User: What is the target, and where is the site?

Reply: It is an SH3b domain-containing protein from Methylocystis, though the sequence may cover only one domain. The site spans strands and loops, mostly toward the C-terminal end. Every structure and binding effect described here comes from computation, with nothing measured by experiment.

User: The target sequence is: MKYHLTRLCAGVAFLACASGAWAHSLVSPATVRSGPGIQWPTIARIPANVDVNVSGCYSGWGGGWCAVSWKKVKGYVQAGVLAPSGSNDVIVAPIVTIDHANLRKGPGSNWPSLAVVPSGTQIDVAYCSQGWLYGWCKVHYEGQTGFVNGLVLRRQDSPYAHTFY

The starting binder, a 78-residue minibinder, is: MKLSKNETKEEARESIEKLLEIYKENKGITVEEAFEKAGIKNPELYRVLFDDLYLVADDGDTEAAIENLEYMLKELDK

Backbone model:
Amino acid sequence: MKYHLTRLCAGVAFLACASGAWAHSLVSPATVRSGPGIQWPTIARIPANVDVNVSGCYSGWGGGWCAVSWKKVKGYVQAGVLAPSGSNDVIVAPIVTIDHANLRKGPGSNWPSLAVVPSGTQIDVAYCSQGWLYGWCKVHYEGQTGFVNGLVLRRQDSPYAHTFY
Amino acid sequence: MKLSKNETKEEARESIEKLLEIYKENKGITVEEAFEKAGIKNPELYRVLFDDLYLVADDGDTEAAIENLEYMLKELDK
């Protein structure tokens, strides 16, 4: 459920009752990636000034990324290349620890713990891997850079552990 | 380390070995540059390897990349 759709329908006459009523177009040519982030390979390009369908926008490497379709092209583009911008559809709540978290020297339980981050601590998450190190996140805590298991992180407004940025 | 059904041990080994060679020959190379040189064509292998190496070596730490690639080779044969 989109945040803006629900609030706009409740607070503003009849304008933004349906997200599908607002066409998205590209303000510049867009590189299309197979996933939401710069780590995903380029699979296509879409020309500027064409209408695209947007099915959702997500936080990823390099900012917000929106799932689009145009003709037979399906993939992800940076939210900022859309008009209206998809950046307004990406909501990023702070990330907090939901248990005591070992801040480790490297990404894995085999790495030594440098510190223990208390439960309920807001933490700055730089990136979490979706590869074979799935769920390990590089974080910054009290001037240190280290790695935590993403299963002990979540966005403050979510009941689920966070494994993506 | 688990492979998806779209990958084989041989294809994964070839990709890891290419990356390992590139990192050993190019100190300070970025993850993006290393993957451009590697020419990995399987998109799932590309994604998982890129995510893992970016996690450890996004600042050009080629020694961290080498260490993790060597560990991946060891785990692949278990």

Each trial mutates the best binder so far, the incumbent. The first makes V48Q and D51E in helix 3 and A64M in helix 4. How does recognition change?

Reply: The starting binder has no reliable placement, so its contacts are unknown. Predicted recognition improves, and all three mutations carry forward. Q48 lies against target G131 and W132, hydrogen bonding to the latter. E51 hydrogen bonds to target Q39 and the Q130 backbone, and M64 rests on target W111. Longer side chains may supply reach, but the credit is shared.

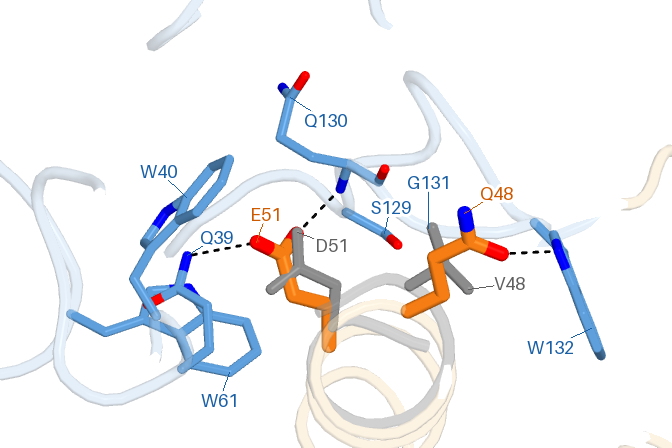
D51E and V48Q near target Q39, Q130, G131 and W132, with old side chains gray, new ones orange and target residues blue. Dashes in these pictures mark polar contacts in a single prediction; the description keeps to bonds found in a majority of the models.

User: Next come R47K and D52S in helix 3. R47 rests on target Q39 and W40, while D52 hydrogen bonds to target S129 and the backbone of W132 and L133. Is the prediction a stronger binder, a weaker binder or no change?

Reply: A weaker binder is predicted, with no dependable pose. Serine is probably too short to replace aspartate's hydrogen bond network, though R47K may contribute.

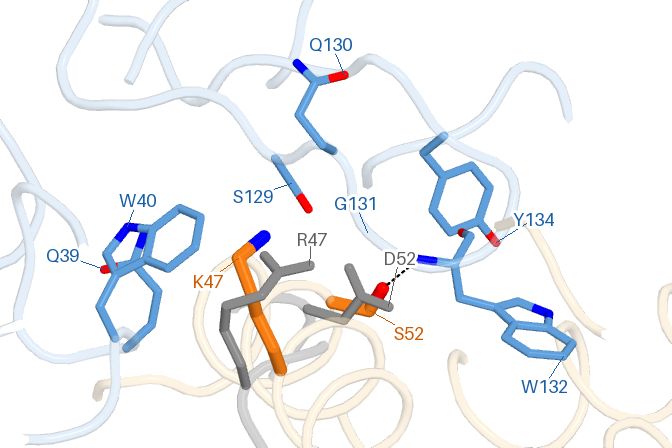
D52S and R47K near target Q39, W40, S129 and W132.

User: L55, also in helix 3, nestles among target P107, Y127, L133, W136, C137, K138 and F147. Would L55F be expected to raise or lower binding?

Reply: It is predicted to lower it sharply, and the model cannot place the variant with confidence. This largely hydrophobic pocket seems to fit leucine but not a bigger, rigid ring.

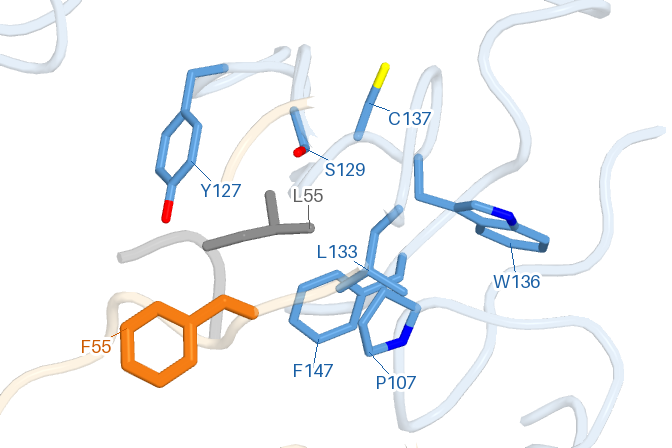
L55F overlaid on the earlier design's pose, among target P107, Y127, W136 and F147.

User: Does L55F together with Y54M give stronger predicted binding? Y54 touches target I38, W61 and Y127.

Reply: No, predicted binding weakens, and the pose is again uncertain. A more flexible neighbor evidently does not rescue phenylalanine at 55.

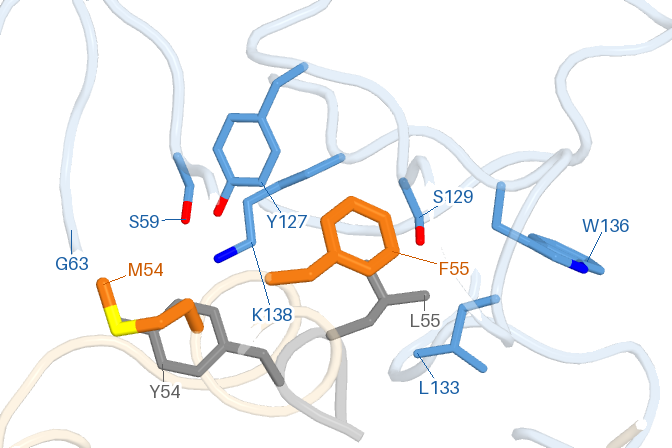
L55F and Y54M near target Y127, L133, W136 and K138.

User: Q48 contacts target G131 and hydrogen bonds to W132. What does Q48F do to recognition?

Reply: Predicted recognition worsens greatly, and no convincing pose emerges. Phenylalanine cannot make glutamine's hydrogen bond, and its ring may crowd the target loop.

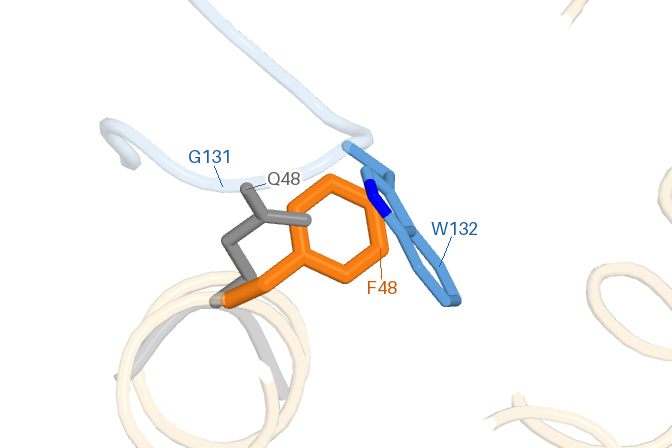
Q48F overlaid on the earlier design's pose, beside target G131 and W132.

User: Now E7Y and E51S. E7, in a binder loop, only grazes target W132, and E51 contacts target Q39, W61 and Q130. Which bin does the prediction pick: stronger, weaker or unchanged?

Reply: Stronger, by prediction, so both join the incumbent. Y7 lies against target W132 and hydrogen bonds to it. S51 hydrogen bonds to target S129 and the Q130 backbone. Covering the tryptophan with an aromatic ring plausibly helps, but neither mutation is isolated.

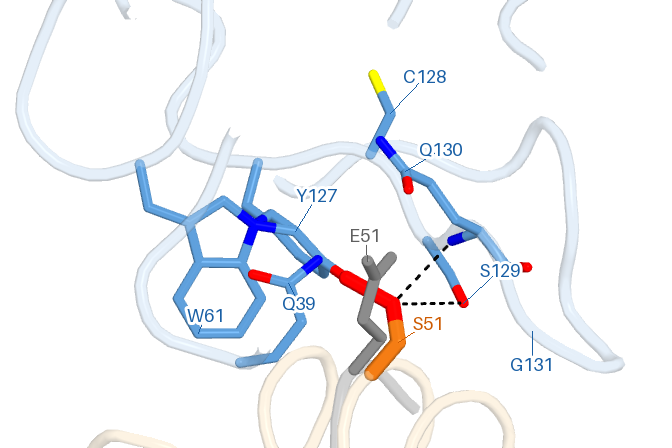
E51S near target Q39, S129 and Q130.

User: R47 now leans on target W40. Is R47P predicted to raise or lower binding?

Reply: It is expected to lower it. P47 merely brushes target Q39. The binder's K2 gains a backbone hydrogen bond to target W132, but Q48 loses its hold on that residue. Proline may distort helix 3 and displace its neighbor.

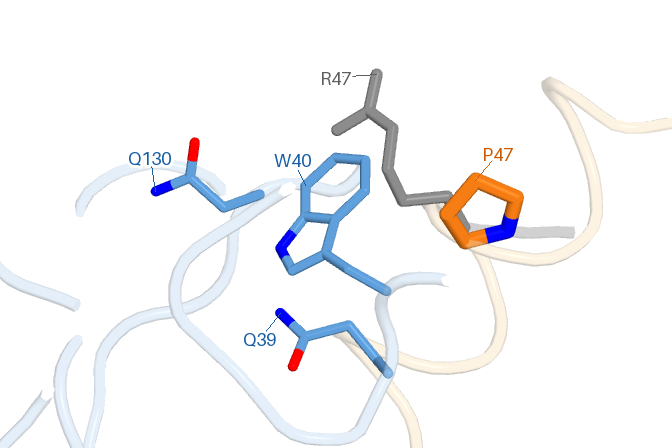
R47P near target Q39, W40 and Q130.

User: Do R47E and L55I strengthen predicted binding? R47 touches target W40, and L55 fills its pocket while its backbone hydrogen bonds to target K138.

Reply: No, modelled binding weakens. E47 makes no lasting contact. I55 touches target Y127, C128, S129 and F147 but loses P107, L133, W136, C137 and K138. New contacts from binder V56 to target F147 and binder L76 to target W132 do not compensate. Isoleucine branches closer to the backbone and may fill the pocket poorly, though R47E could share the blame.

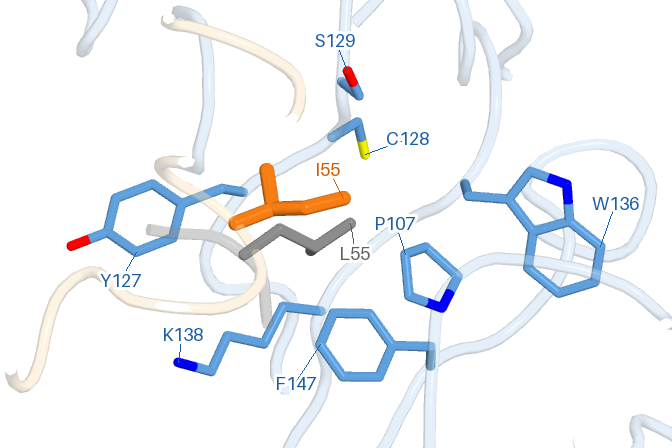
L55I among target P107, Y127, W136 and F147.

User: How about R47S, D58P and Y71N? R47 meets target W40, the loop residue D58 forms a salt bridge with target K138, and Y71 in helix 4 skims target N110.

Reply: Recognition is predicted to worsen. S47 has no consistent partner, P58 hardly reaches target K138, and N71 only grazes target N110 and W111. Binder V56 and M64 gain target F147, but F50 loses target Q39 and L55 loses its backbone bond to K138. A looser hold on that lysine is one possible cause among several.

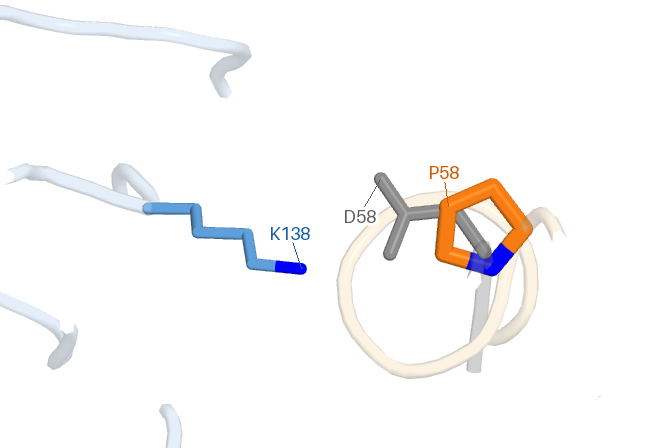
D58P beside target K138.

User: Into which bin go D52I, E67R and M72L? D52 bonds to the target's S129 to L133 stretch. In helix 4, E67 brushes target W111 and M72 rests on target W132 and L133.

Reply: A much weaker binder is predicted, without a settled pose. Isoleucine's side chain cannot hydrogen bond, making D52I the natural suspect, but the other two are not cleared.

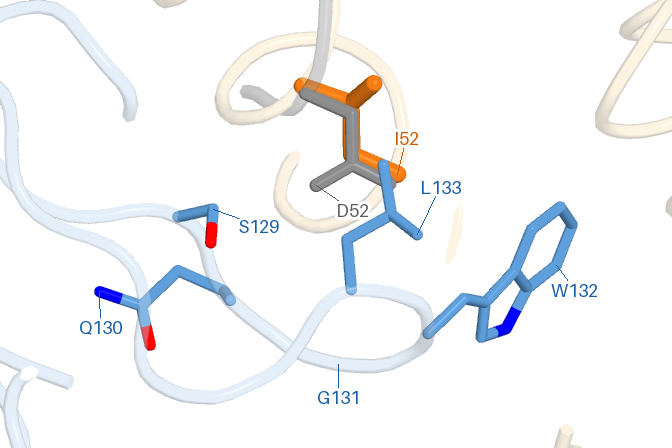
D52I near target S129, G131, W132 and L133.

User: N68, in helix 4, lightly touches target P107, W111 and L133. Would N68V be expected to raise or lower binding?

Reply: It is predicted to raise it, and V68 is kept. It sits snugly on target P107 and W111. A compact nonpolar side chain probably suits these rings better than a polar amide.

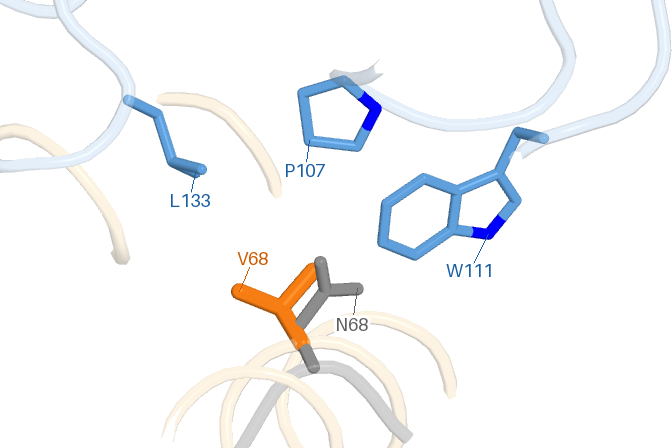
N68V near target P107, W111 and L133.

User: Y54 lies on target I38 and Y127, and L55 still occupies its pocket. Do Y54F and L55F beat the incumbent?

Reply: No, computed binding weakens greatly, and the placement is unreliable. L55F fares badly alone too, so crowding in the pocket is the simplest explanation.

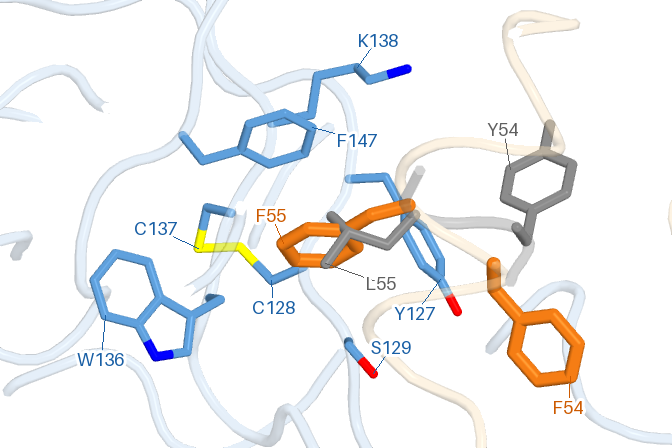
L55F and Y54F overlaid on the earlier design's pose, near target Y127, W136, K138 and F147.

User: How do Y7H and V68L alter recognition? Y7 hydrogen bonds to target W132, and V68 sits on target P107 and W111.

Reply: Predicted recognition worsens. H7 scarcely touches target W132, and binder L45 and L49 lose it too. L68 trades target P107 and W111 for L133. Histidine may be too small and leucine too long, but their effects cannot be separated.

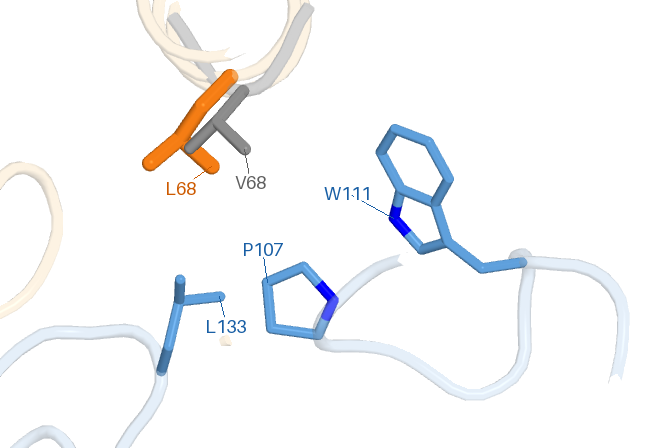
V68L near target P107, W111 and L133.

User: Take S51E with D58Y. S51 touches target Q39 and hydrogen bonds to target Y127, S129 and the Q130 backbone, while D58 pairs with target K138. Is modelled binding stronger, weaker or unchanged?

Reply: Stronger in the prediction, and both enter the incumbent. E51 keeps the bonds to target Y127 and Q130 and lies against G131. Y58 rests on target A126 and K138, and binder V56 gains a backbone hydrogen bond to K138. Ring packing may make up for D58's salt bridge. Since position 51 has now changed in both directions within successful pairs, neither serine nor glutamate is clearly preferable.

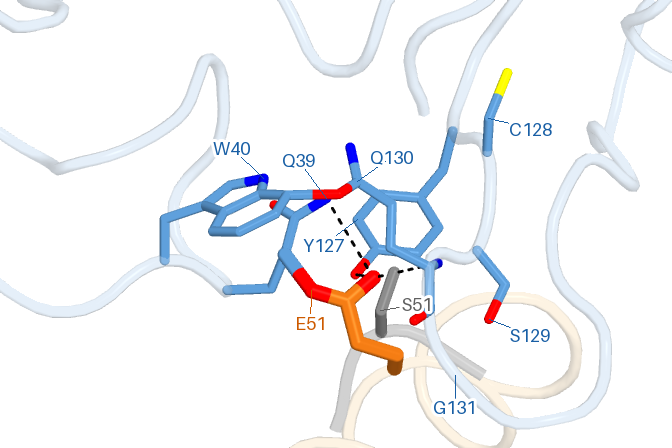
S51E near target Y127, S129, Q130 and G131.

User: Is D52S with V56I predicted to raise or lower binding? D52 retains its hydrogen bonds, and V56 in helix 3 touches target P107 and F147 and bonds to K138.

Reply: A steep drop is expected. S52 keeps the bond to the target's W132 backbone but loses those to S129 and L133. I56 gives up valine's partners for target Y127. Binder Y7 and A12 lose target W132, despite new contacts from K2 to W132 and V68 to L133. The binder seems to shift, and either mutation could be responsible.

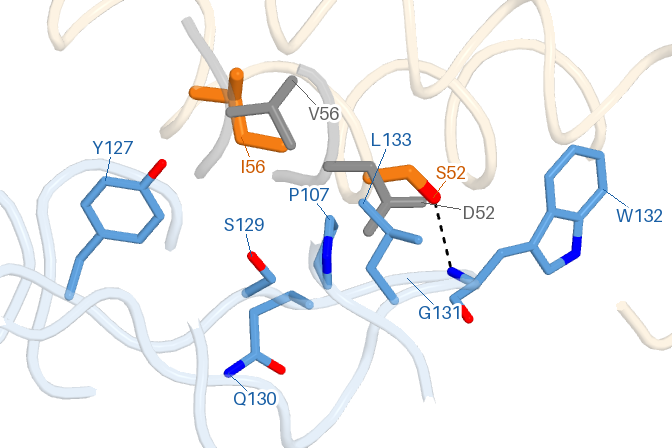
D52S and V56I near target P107, Y127, S129, W132 and L133.

User: Y54 now touches only target Y127. Does Y54M alone give stronger computed binding?

Reply: No, predicted binding roughly matches the incumbent, which stays. M54 also rests on target Y127, suggesting that this contact needs some bulk but no ring.

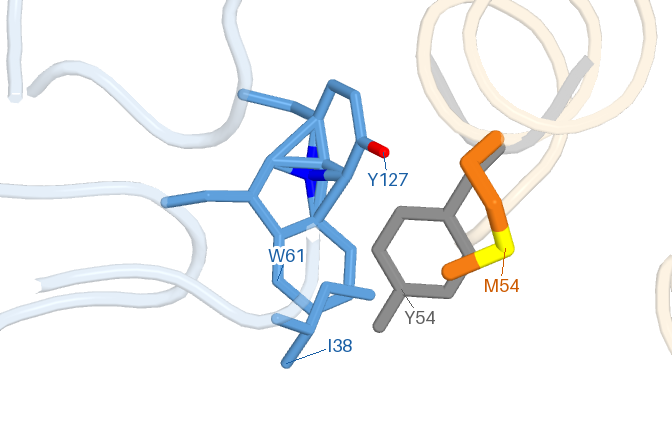
Y54M near target I38, W61 and Y127.

User: What do D52S, L55K and E67D do to recognition? D52 bonds to the target loop, L55 fills the pocket, and E67 now hydrogen bonds to target W111.

Reply: Predicted recognition worsens severely, leaving no trustworthy pose. Lysine would put a charge in a hydrophobic pocket beside target K138, and the other two mutations shorten hydrogen bonding side chains. All three may contribute.

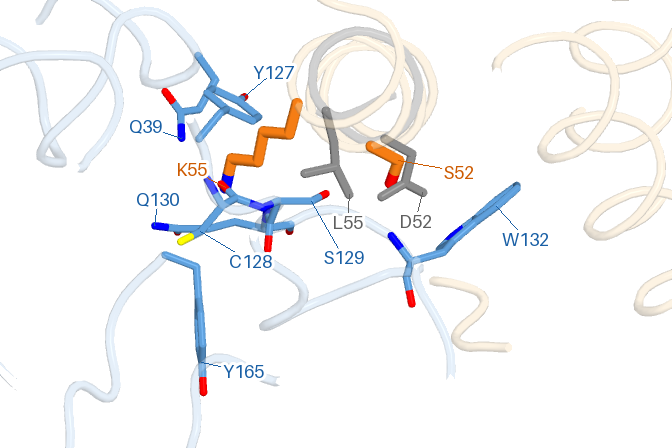
L55K and D52S overlaid on the earlier design's pose, near target Y127, S129 and W132.

User: Which design is best overall?

Reply: The incumbent from the S51E and D58Y trial, which carries E7Y, V48Q, D51E, D58Y, A64M and N68V relative to the start. Its predicted binding is far better than the start's, and its modelled interface is confident.

Its sequence is: MKLSKNYTKEEARESIEKLLEIYKENKGITVEEAFEKAGIKNPELYRQLFEDLYLVAYDGDTEMAIEVLEYMLKELDK

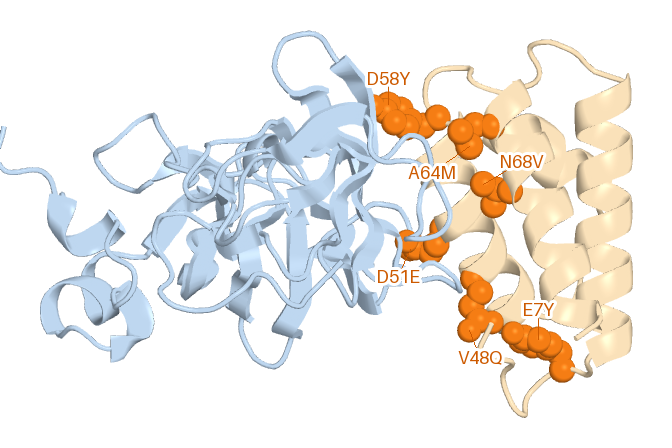
The whole final complex, with the target pale blue, the binder pale orange and side chains that differ from the start as orange spheres.

User: So what does this target want from a binder?

Reply: The predictions favor an interface centered on helix 3. Leucine suits position 55, in the pocket lined by target P107, Y127, W136 and F147, with valine beside it at 56. Aspartate at 52 holds target S129 and the W132 and L133 backbone. Every variant replacing it fares worse, though none changes it alone.

They also favor enclosing target W132 with hydrogen bonds from Q48 and Y7 and nonpolar side chains such as L45, L49 and M72. A compact hydrophobe at 68 suits target P107 and W111, with E67 and Y71 also meeting W111. At target K138, binder Y58 supplies packing and D59 a salt bridge. Position 51 accepts serine or glutamate bonded to the target's Q130 backbone, and 54 accepts tyrosine or methionine.

The clearest things to avoid are phenylalanine at 48 or 55 and proline at 47. On weaker evidence from combined mutations, the predictions also discourage isoleucine or lysine at 55 and serine or isoleucine at 52.